Researcher: The surface this binder covers on diadenosine tetraphosphate (Ap4A) hydrolase is a largely hydrophobic patch, formed by helices and neighbouring strands, with charged residues around its rim. The binder is a 63-residue minibinder.

The target sequence is: MDRLWAPWRAKYIESFSNEESKGKECLFCEKAKSNDDEKNLVLFRGETCYIIMNLFPYNSGHIMVVPYKHTSSFSSLTEEEMLELMKVIKKGISALEIALKPHGFNIGANLGRVSGAGIEDHIHFHIVPRWNGDTNFMPVISETKVISELLSDTYKKIKSALEKVSD

The starting design is: DSERIEILEENEEFVVLKRGNIKYLRLLDKGKVVLQMIVRYDEDGEVESIVIIPYSKNGVKEF

Predicted starting complex, target first:
Amino acid sequence: MDRLWAPWRAKYIESFSNEESKGKECLFCEKAKSNDDEKNLVLFRGETCYIIMNLFPYNSGHIMVVPYKHTSSFSSLTEEEMLELMKVIKKGISALEIALKPHGFNIGANLGRVSGAGIEDHIHFHIVPRWNGDTNFMPVISETKVISELLSDTYKKIKSALEKVSD
Amino acid sequence: DSERIEILEENEEFVVLKRGNIKYLRLLDKGKVVLQMIVRYDEDGEVESIVIIPYSKNGVKEF
């Protein structure tokens, strides 16, 4: 599968591997347990999975849907977990349509160590909004302060939109 | 054969179909598919790829 590899994943992995965690801790598990959703960019908490916004987005509104279960294997998800995962992915897409009005989406999964994705033990699903003619030339790379301010505004827009999406 | 479709799960919210080494997971809303996840498995039974297709507000027939 050739569609899901993108350069921005390498940068996200670097910021994710906070040395304070001593390398064993899974960032997605830590974010799931956190008490400060806005600080941690957690947008929505379902029964078996949650939505979190990407810290270094290629496009505005890059979000991820992450099972709470720490597994690299899609097959280890129960049918109930798979059903909710799909509902939450759809909920995230609907919220992005309200908040940002993209023309389309790139959606894919990080399948753990087989893909070489860096957060190799915790499966997660990316939802990346796209606009016609967009080029990912936004400075996804360097301006941490600028990115942080844009993330806060985008977080609030998506959070508000999620409250409008019915289950 | 690989062209035969098997129904692995079916209810008002969710359908799981299998054809050969591919599973189709379909989320339904009011009888229409609003999101599909297509999971391809390799010869060892490991997931090789996942494609996720959202559909418009009214669901779709195949495009």
């Amino acid at each position: 599968m050739d569609r899901l590899w993108a350069p921005w994943r390498a940068k996200y992995i670097e910021s994710f591997s906070n040395e304070e965690s001593k390398g064993k801790e899974c960032l997605f598990c830590e974010k799931a347990k956190s008490n400060d959703d806005e600080k941690n960019l957690v947008l929505f908490r379902g029964e078996t999975c949650y939505i979190i916004m990407n810290l270094f987005p290629y496009n505005s509104g890059h979000i991820m849907v992450v099972p709470y279960k720490h597994t690299s294997s899609f097959s280890s998800l129960t049918e109930e977990e798979m059903l909710e995962l799909m509902k939450v992915i759809k909920k995230g897409i609907s919220a992005l349509e309200i908040a940002l009005k993209p023309h389309g989406f790139n959606i894919g999964a990080n399948l753990g160590r087989v893909s070489g994705a860096g957060i190799e033990d915790h499966i997660h699903f990316h939802i990346v909004p796209r606009w016609n003619g967009d080029t990912n030339f936004m400075p996804v790379i360097s301006e941490t302060k600028v990115i942080s301010e844009l993330l806060s505004d985008t977080y609030k827009k998506i959070k508000s939109a999620l409250e409008k999406v019915s289950d | 054969d690989s062209e035969r479709i098997e129904i692995l799960e079916e209810n008002e919210e969710f359908v799981v179909l299998k054809r050969g080494n591919i599973k189709y997971l379909r989320l339904l809303d009011k009888g229409k598919v609003v999101l599909q996840m297509i999971v391809r498995y390799d010869e060892d039974g490991e997931v090789e790829s996942i494609v996720i297709i959202p559909y418009s507000k009214n669901g779709v027939k195949e495009f």

How do the two meet?

Modeller: The binder lays its strands across the patch, with loops reaching the rim. Every structure and binding outcome here comes from prediction, and none has been measured. Each variant is compared with the best design so far.

Researcher: The binder's Ile50, in strand 5, rests against the target's Phe74, Leu111 and Phe125. Is binding impaired by I50R?

Modeller: Yes, it is predicted to be severely impaired, so Ile50 stays. The variant has no reliable binding pose, probably because a charged arginine is costly to bury among hydrophobic side chains.

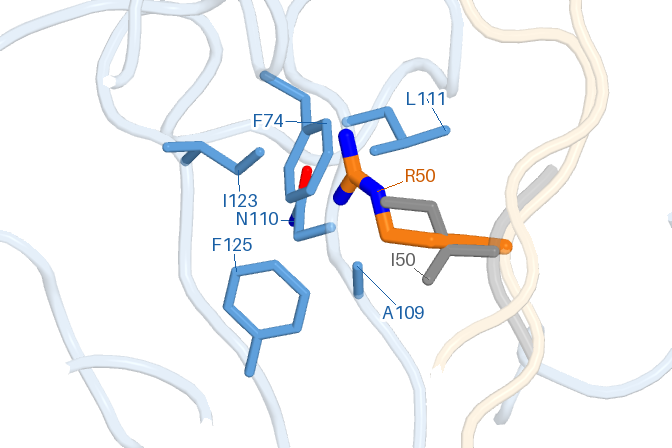
I50R laid onto the earlier design's pose, with the old side chain gray, the new one orange, and target residues including Phe74, Leu111 and Phe125 blue. The close-ups each come from a single predicted structure, whose polar contacts are dashed; the text follows the consensus of the predictions, so the two can differ.

Researcher: Binder Leu27 touches target Met86, Lys87 and Lys90, Met37 meets target Phe74 and Met86, and Tyr41 grazes target Phe74 and Ser75. Changing these along with Ile50, is L27V/M37I/Y41W/I50V neutral for binding?

Modeller: No, it is predicted to be highly detrimental and is dropped. No dependable pose emerges. Shortening several hydrophobic side chains while enlarging another may spoil the fit, but no single change can be blamed.

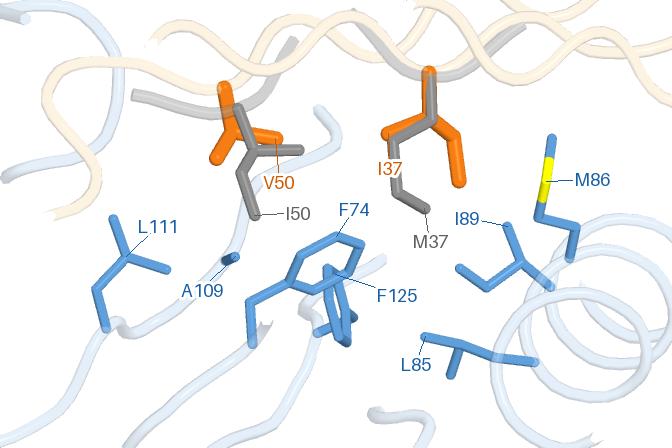
I50V and M37I laid onto the earlier design's pose, near target Phe74, Met86, Leu111 and Phe125.

Researcher: Binder Val34, in strand 4, lies against target Lys90. What's V34L likely to do to binding?

Modeller: Likely diminish it, according to the prediction, so valine remains. The binder's placement becomes uncertain. Valine branches close to the backbone and suits a strand, and the longer leucine may fit less comfortably.

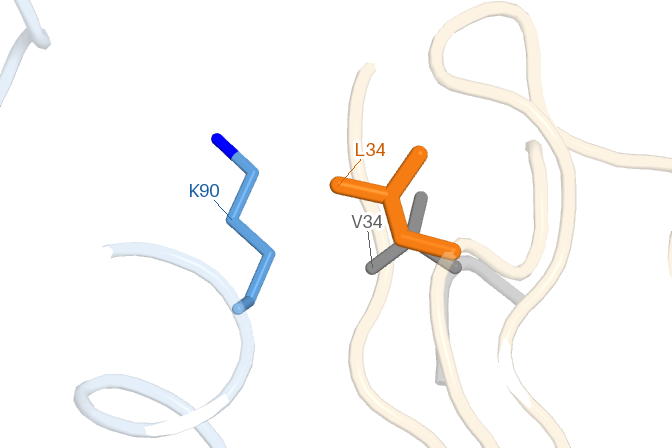
V34L beside target Lys90.

Researcher: Binder Glu9, in strand 1, sits near the target's Glu79, another negative charge. Does E9S tend to improve or spoil binding?

Modeller: It tends to improve predicted binding, and E9S is carried forward. Ser9 hydrogen-bonds to Glu79, and binder Phe14 now reaches that residue too, although binder Leu35 loses touch with target Lys90. The gain plausibly comes from exchanging a repulsion for a hydrogen bond.

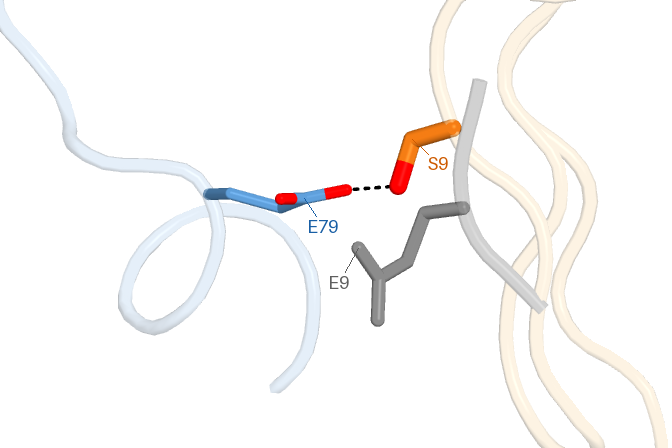
E9S beside target Glu79.

Researcher: Asn11, in a binder loop, has no consistent contact with the target. Does N11T weaken binding?

Modeller: No, it strengthens modelled binding and joins E9S in the best design so far. Thr11 makes no lasting contact either, so the contacts don't explain the gain.

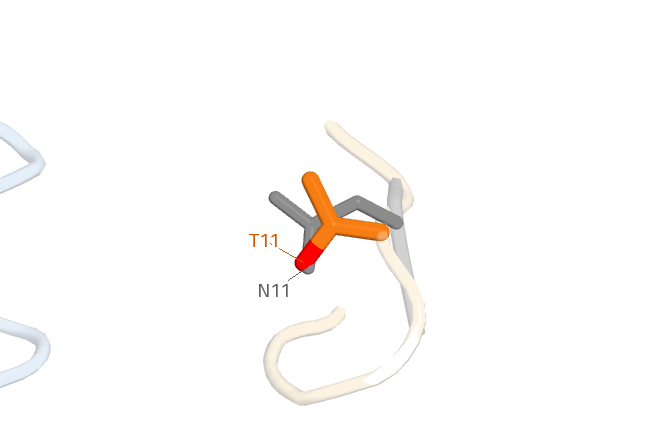
N11T, with no target residue close enough to draw.

Researcher: The binder's loop residue Tyr55 makes a hydrogen bond involving the backbone with target Lys90. Pick the word for the Y55A variant's binding: stronger or weaker?

Modeller: Neither; it is predicted to be about equal, and Tyr55 stays. Ala55 has no regular target contact, which suggests that neither the ring nor that bond contributes much.

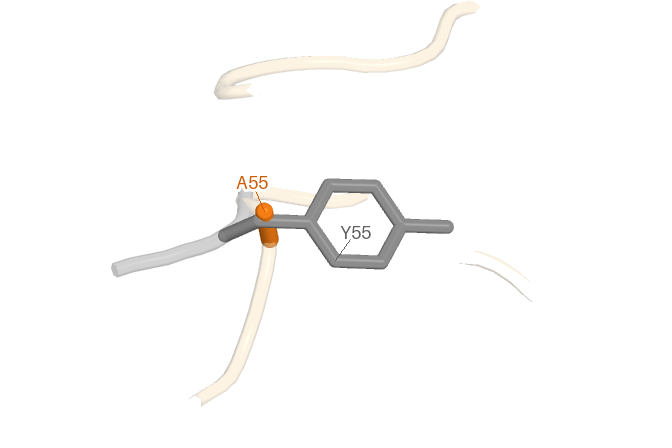
Y55A, with no target residue within drawing range.

Researcher: Binder Phe14, in strand 2, nestles among target Glu79, Met82, Leu83 and Met86. Is binding impaired by F14A?

Modeller: Yes, predicted binding is impaired, and the change is dropped. Ala14 only brushes Leu83. Binder Ser9 also loses its bond to target Glu79, and binder Val47 leaves target Leu111, while binder Leu35 regains target Lys90. A methyl group probably cannot cover the stretch of helix that the ring does.

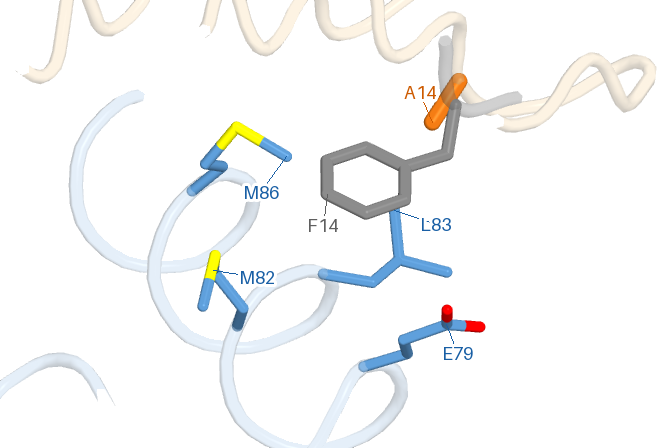
F14A with target Glu79, Met82, Leu83 and Met86.

Researcher: Isoleucine offers those same helix residues a branched hydrocarbon in place of the ring. Is F14I a neutral change as far as binding goes?

Modeller: No, it is computed to be very detrimental, so Phe14 is retained. There is no trustworthy pose. With alanine also falling short, the site seems to need the ring's reach and flat shape as well as its hydrophobicity.

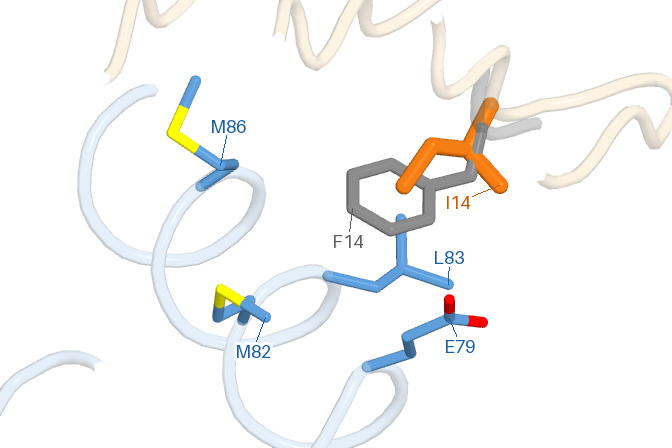
F14I with target Glu79, Met82, Leu83 and Met86.

Researcher: The binder's Glu3 and Lys61 lie in loops, Glu10 in strand 1 and Val51 in strand 5, all without persistent target contacts. What's E3N/E10K/V51E/K61P likely to do to binding?

Modeller: Likely enhance it, the prediction says, and all four enter the best design so far. None of the new residues holds a target contact, so the interface offers no explanation. Effects on the binder's fold or charge distribution are possible, and the credit belongs to the set.

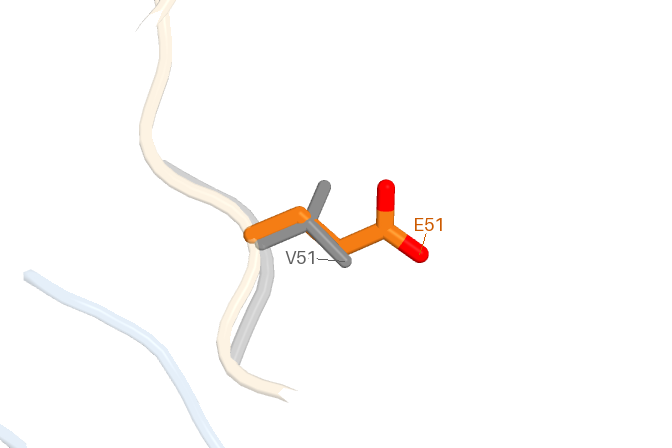
V51E, with no target residue near enough to show.

Researcher: Binder Ile52, in strand 5, touches target Ile89, Ile107 and Phe125. Would I52G tend to improve or spoil binding?

Modeller: It seems to do neither in the prediction, and Ile52 stays. Gly52 forms a hydrogen bond between its backbone and that of target Ile107, while binder Met37 loses target Phe74 and Leu85. The bond between strands may offset the lost packing.

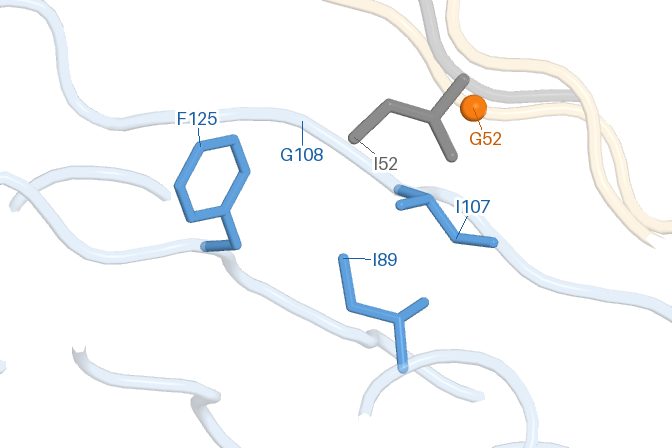
I52G with target Ile89, Ile107, Gly108 and Phe125.

Researcher: Binder Leu35, in strand 4, sits against target Met86 and Ile89. Does L35W weaken binding?

Modeller: Yes, predicted binding falls sharply, so leucine is kept. The variant finds no convincing pose. Tryptophan's rigid double ring is probably too large for the space against this helix.

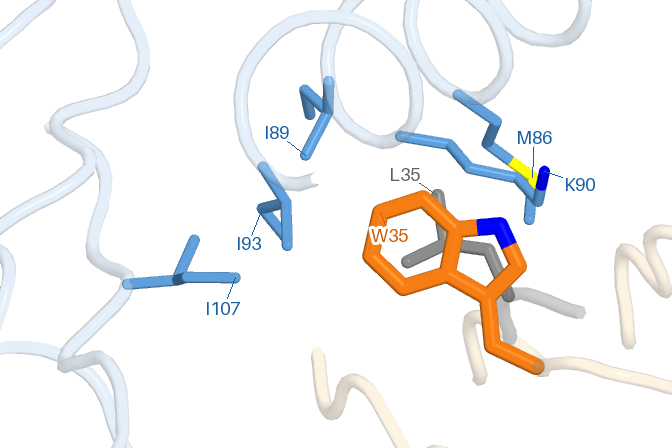
L35W with target residues including Met86, Ile89 and Ile93.

Researcher: Back to binder Ile52, against target Ile89, Ile107 and Phe125. Is the I52F variant's binding stronger or weaker?

Modeller: Neither; it is modelled as about equal and isn't adopted. Phe52 keeps those partners, but binder Met37 loses target Leu85 and Phe125, and binder Pro54 loses target Ile93. Given the glycine result, this position appears tolerant of size, with neighbouring contacts adjusting.

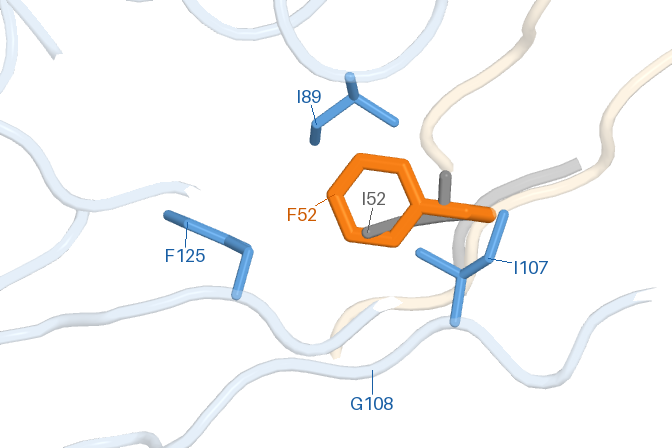
I52F with target Ile89, Ile107, Gly108 and Phe125.

Researcher: In the best design so far, binder Ile50 contacts target Phe74, Ala109 and Leu111. Is binding impaired by I50Y?

Modeller: Yes, it is predicted to be impaired, and isoleucine stays. Tyr50 keeps those contacts and adds target Phe125, but binder Phe14 loses target Met86 and binder Met37 loses target Leu85. The larger ring may disturb packing elsewhere. Like arginine, it also brings a polar group to a hydrophobic site.

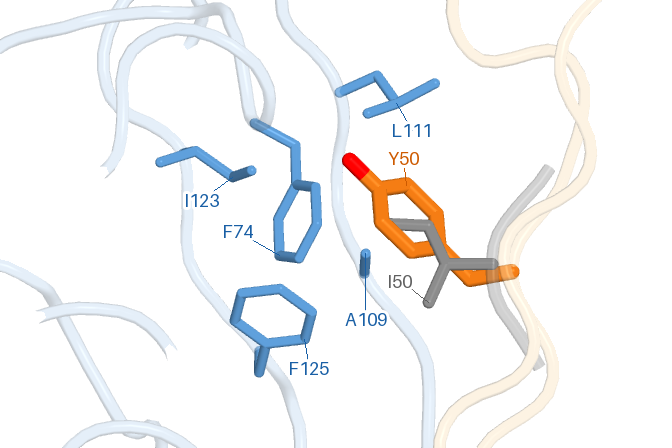
I50Y with target Phe74, Ala109, Leu111, Ile123 and Phe125.

Researcher: Binder Leu25 touches target Phe74, Met82 and Met86, and binder Met37 touches target Phe74, Leu85, Met86 and Phe125. Binder Val34 meets target Lys90, and Leu35 meets target Met86 and Ile89. Is L25E/V34I/L35F/M37Q neutral for binding?

Modeller: No, it is predicted to do great harm and is discarded. No pose can be assigned with confidence. Putting glutamate and glutamine against the hydrophobic centre is a plausible cause, as is crowding by phenylalanine, but their effects can't be separated.

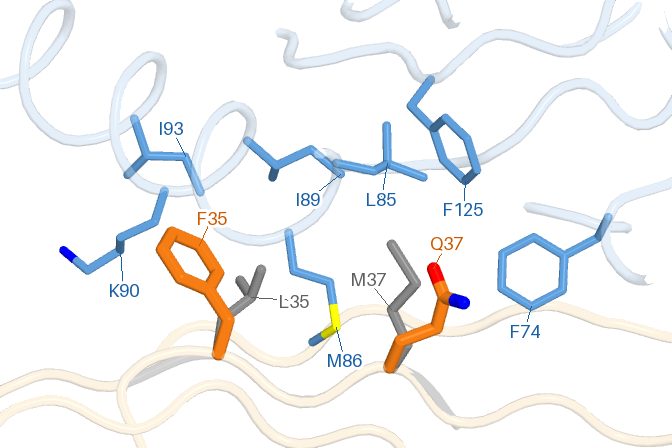
M37Q and L35F laid onto the earlier design's pose, near target Phe74, Met86, Ile89 and Phe125.

Researcher: Binder Tyr41, in strand 4, now just skims target Ser75. What's Y41F likely to do to binding?

Modeller: Likely nothing, by the prediction, so Tyr41 remains. Phe41 skims Ser75 in the same way, suggesting that the hydroxyl does little at this edge.

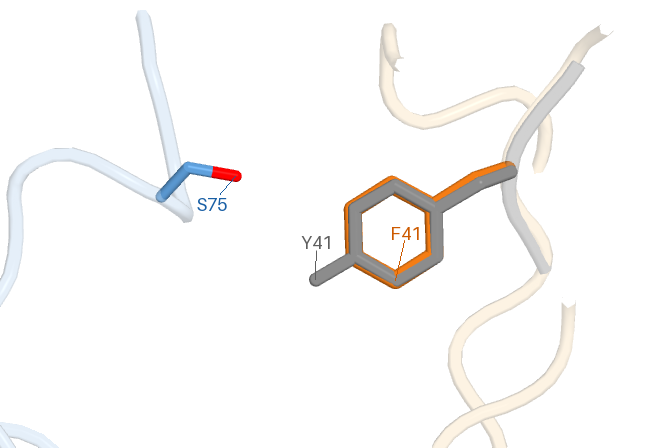
Y41F beside target Ser75.

Researcher: Binder Leu27, in strand 3, now rests on target Met86 and Lys87. Does L27A tend to improve binding or spoil it?

Modeller: It seems to do neither to computed binding, and isn't taken forward. Ala27 keeps only Met86. Binder Leu35 picks up target Lys90, while binder Phe14 loses target Met86. Leucine's full length appears dispensable here.

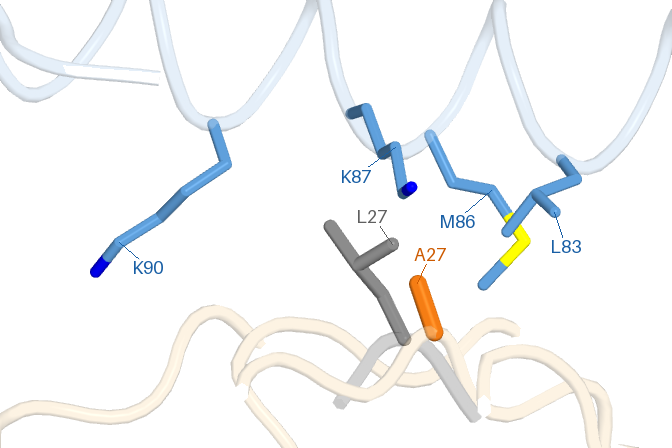
L27A with target Leu83, Met86, Lys87 and Lys90.

Researcher: Its neighbour in the binder, Arg26, makes only glancing contact with target Met86. Does R26V weaken binding?

Modeller: Yes, it greatly weakens predicted binding, so Arg26 stays. Val26 still grazes Met86, binder Glu13 gains contact with target Leu83, and binder Met37 loses target Leu85. These small shifts don't explain so large a loss. Arginine may help support the binder's own fold.

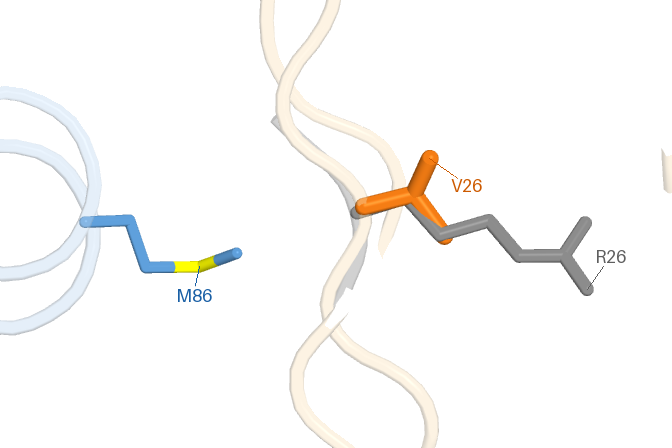
R26V beside target Met86.

Researcher: The binder's loop residue Glu62 lies near the like-charged Glu97 of the target. Which word fits binding with E62H: stronger or weaker?

Modeller: Neither; it is expected to be about equal, and Glu62 is kept. His62 has no settled target contact, and binder Phe14 loses target Glu79. The repulsion may cost little to begin with, perhaps because water screens it.

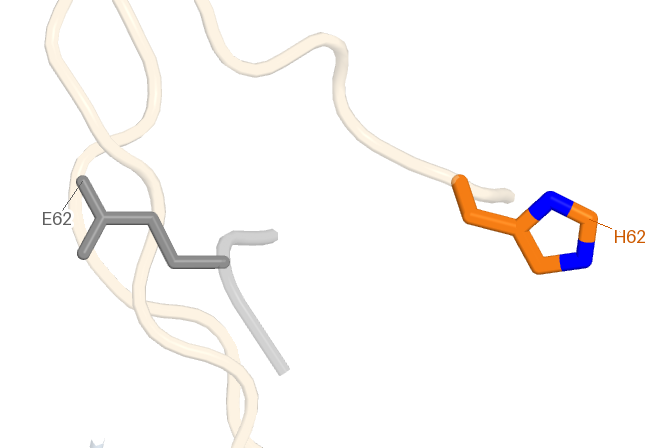
E62H, with the old binder laid onto the new pose and no target residue close enough to draw.

Researcher: Binder Val39 touches target Phe74, Glu46 forms a salt bridge with target Arg113, and Val47 leans on target Leu111. Binder Ser49 has no regular partner. Is binding impaired by V39G/E46Q/V47Y/S49M?

Modeller: Yes, it is predicted to be badly impaired, and the set is dropped. Gly39, Gln46 and Met49 hold no target contacts, Tyr47 only brushes Leu111, and binder Ile50 loses target Ala109. Losing both packing and the salt bridge probably loosens this end of the interface, though each change's share is unknown.

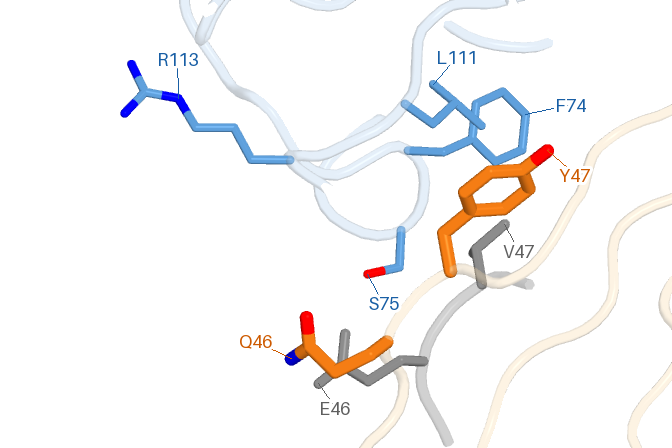
V47Y and E46Q with target Phe74, Ser75, Leu111 and Arg113.

Researcher: Which design is best overall?

Modeller: The one carrying E3N/E9S/E10K/N11T/V51E/K61P. It is predicted to bind far better than the starting design, and its interface is modelled with confidence.

Its sequence is: DSNRIEILSKTEEFVVLKRGNIKYLRLLDKGKVVLQMIVRYDEDGEVESIEIIPYSKNGVPEF

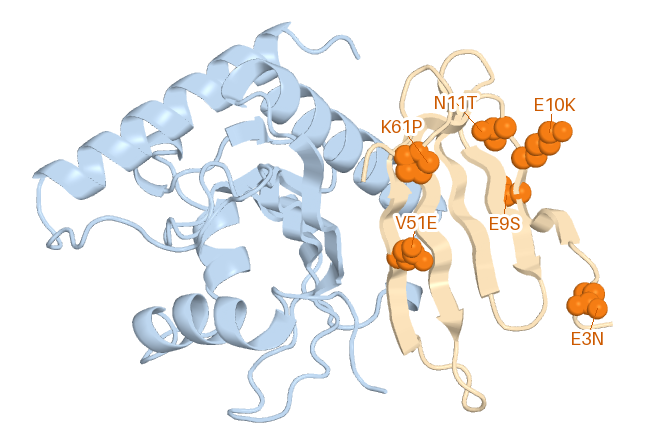
The whole final complex, with the target pale blue, the binder pale orange, and side chains that differ from the start as orange spheres.

Researcher: What does this target want from a binder?

Modeller: The predictions favor a closely fitted hydrophobic face over the target's Phe74, Met82, Met86, Ile89, Leu111 and Phe125. On the binder, that means a ring at Phe14, aliphatic side chains of moderate size at Leu35 and Ile50, and the compact Val34 beside target Lys90. Binder Leu25, Met37, Val39 and Val47 also seem worth keeping, although the evidence comes from combined changes. Positions 27, 41, 52, 55 and 62 tolerate the single changes tried.

At the rim, they favor a small hydrogen-bonding residue at binder position 9, facing target Glu79. The best design also has salt bridges from binder Glu13 to target Lys87 and from binder Glu46 to target Arg113. Residues with little or no contact matter too, so keep the binder's Arg26, Thr11 and the E3N/E10K/V51E/K61P set. The predictions argue against charged or polar groups in the hydrophobic centre, bulky rings at positions 35 and 50, and removing the ring at position 14.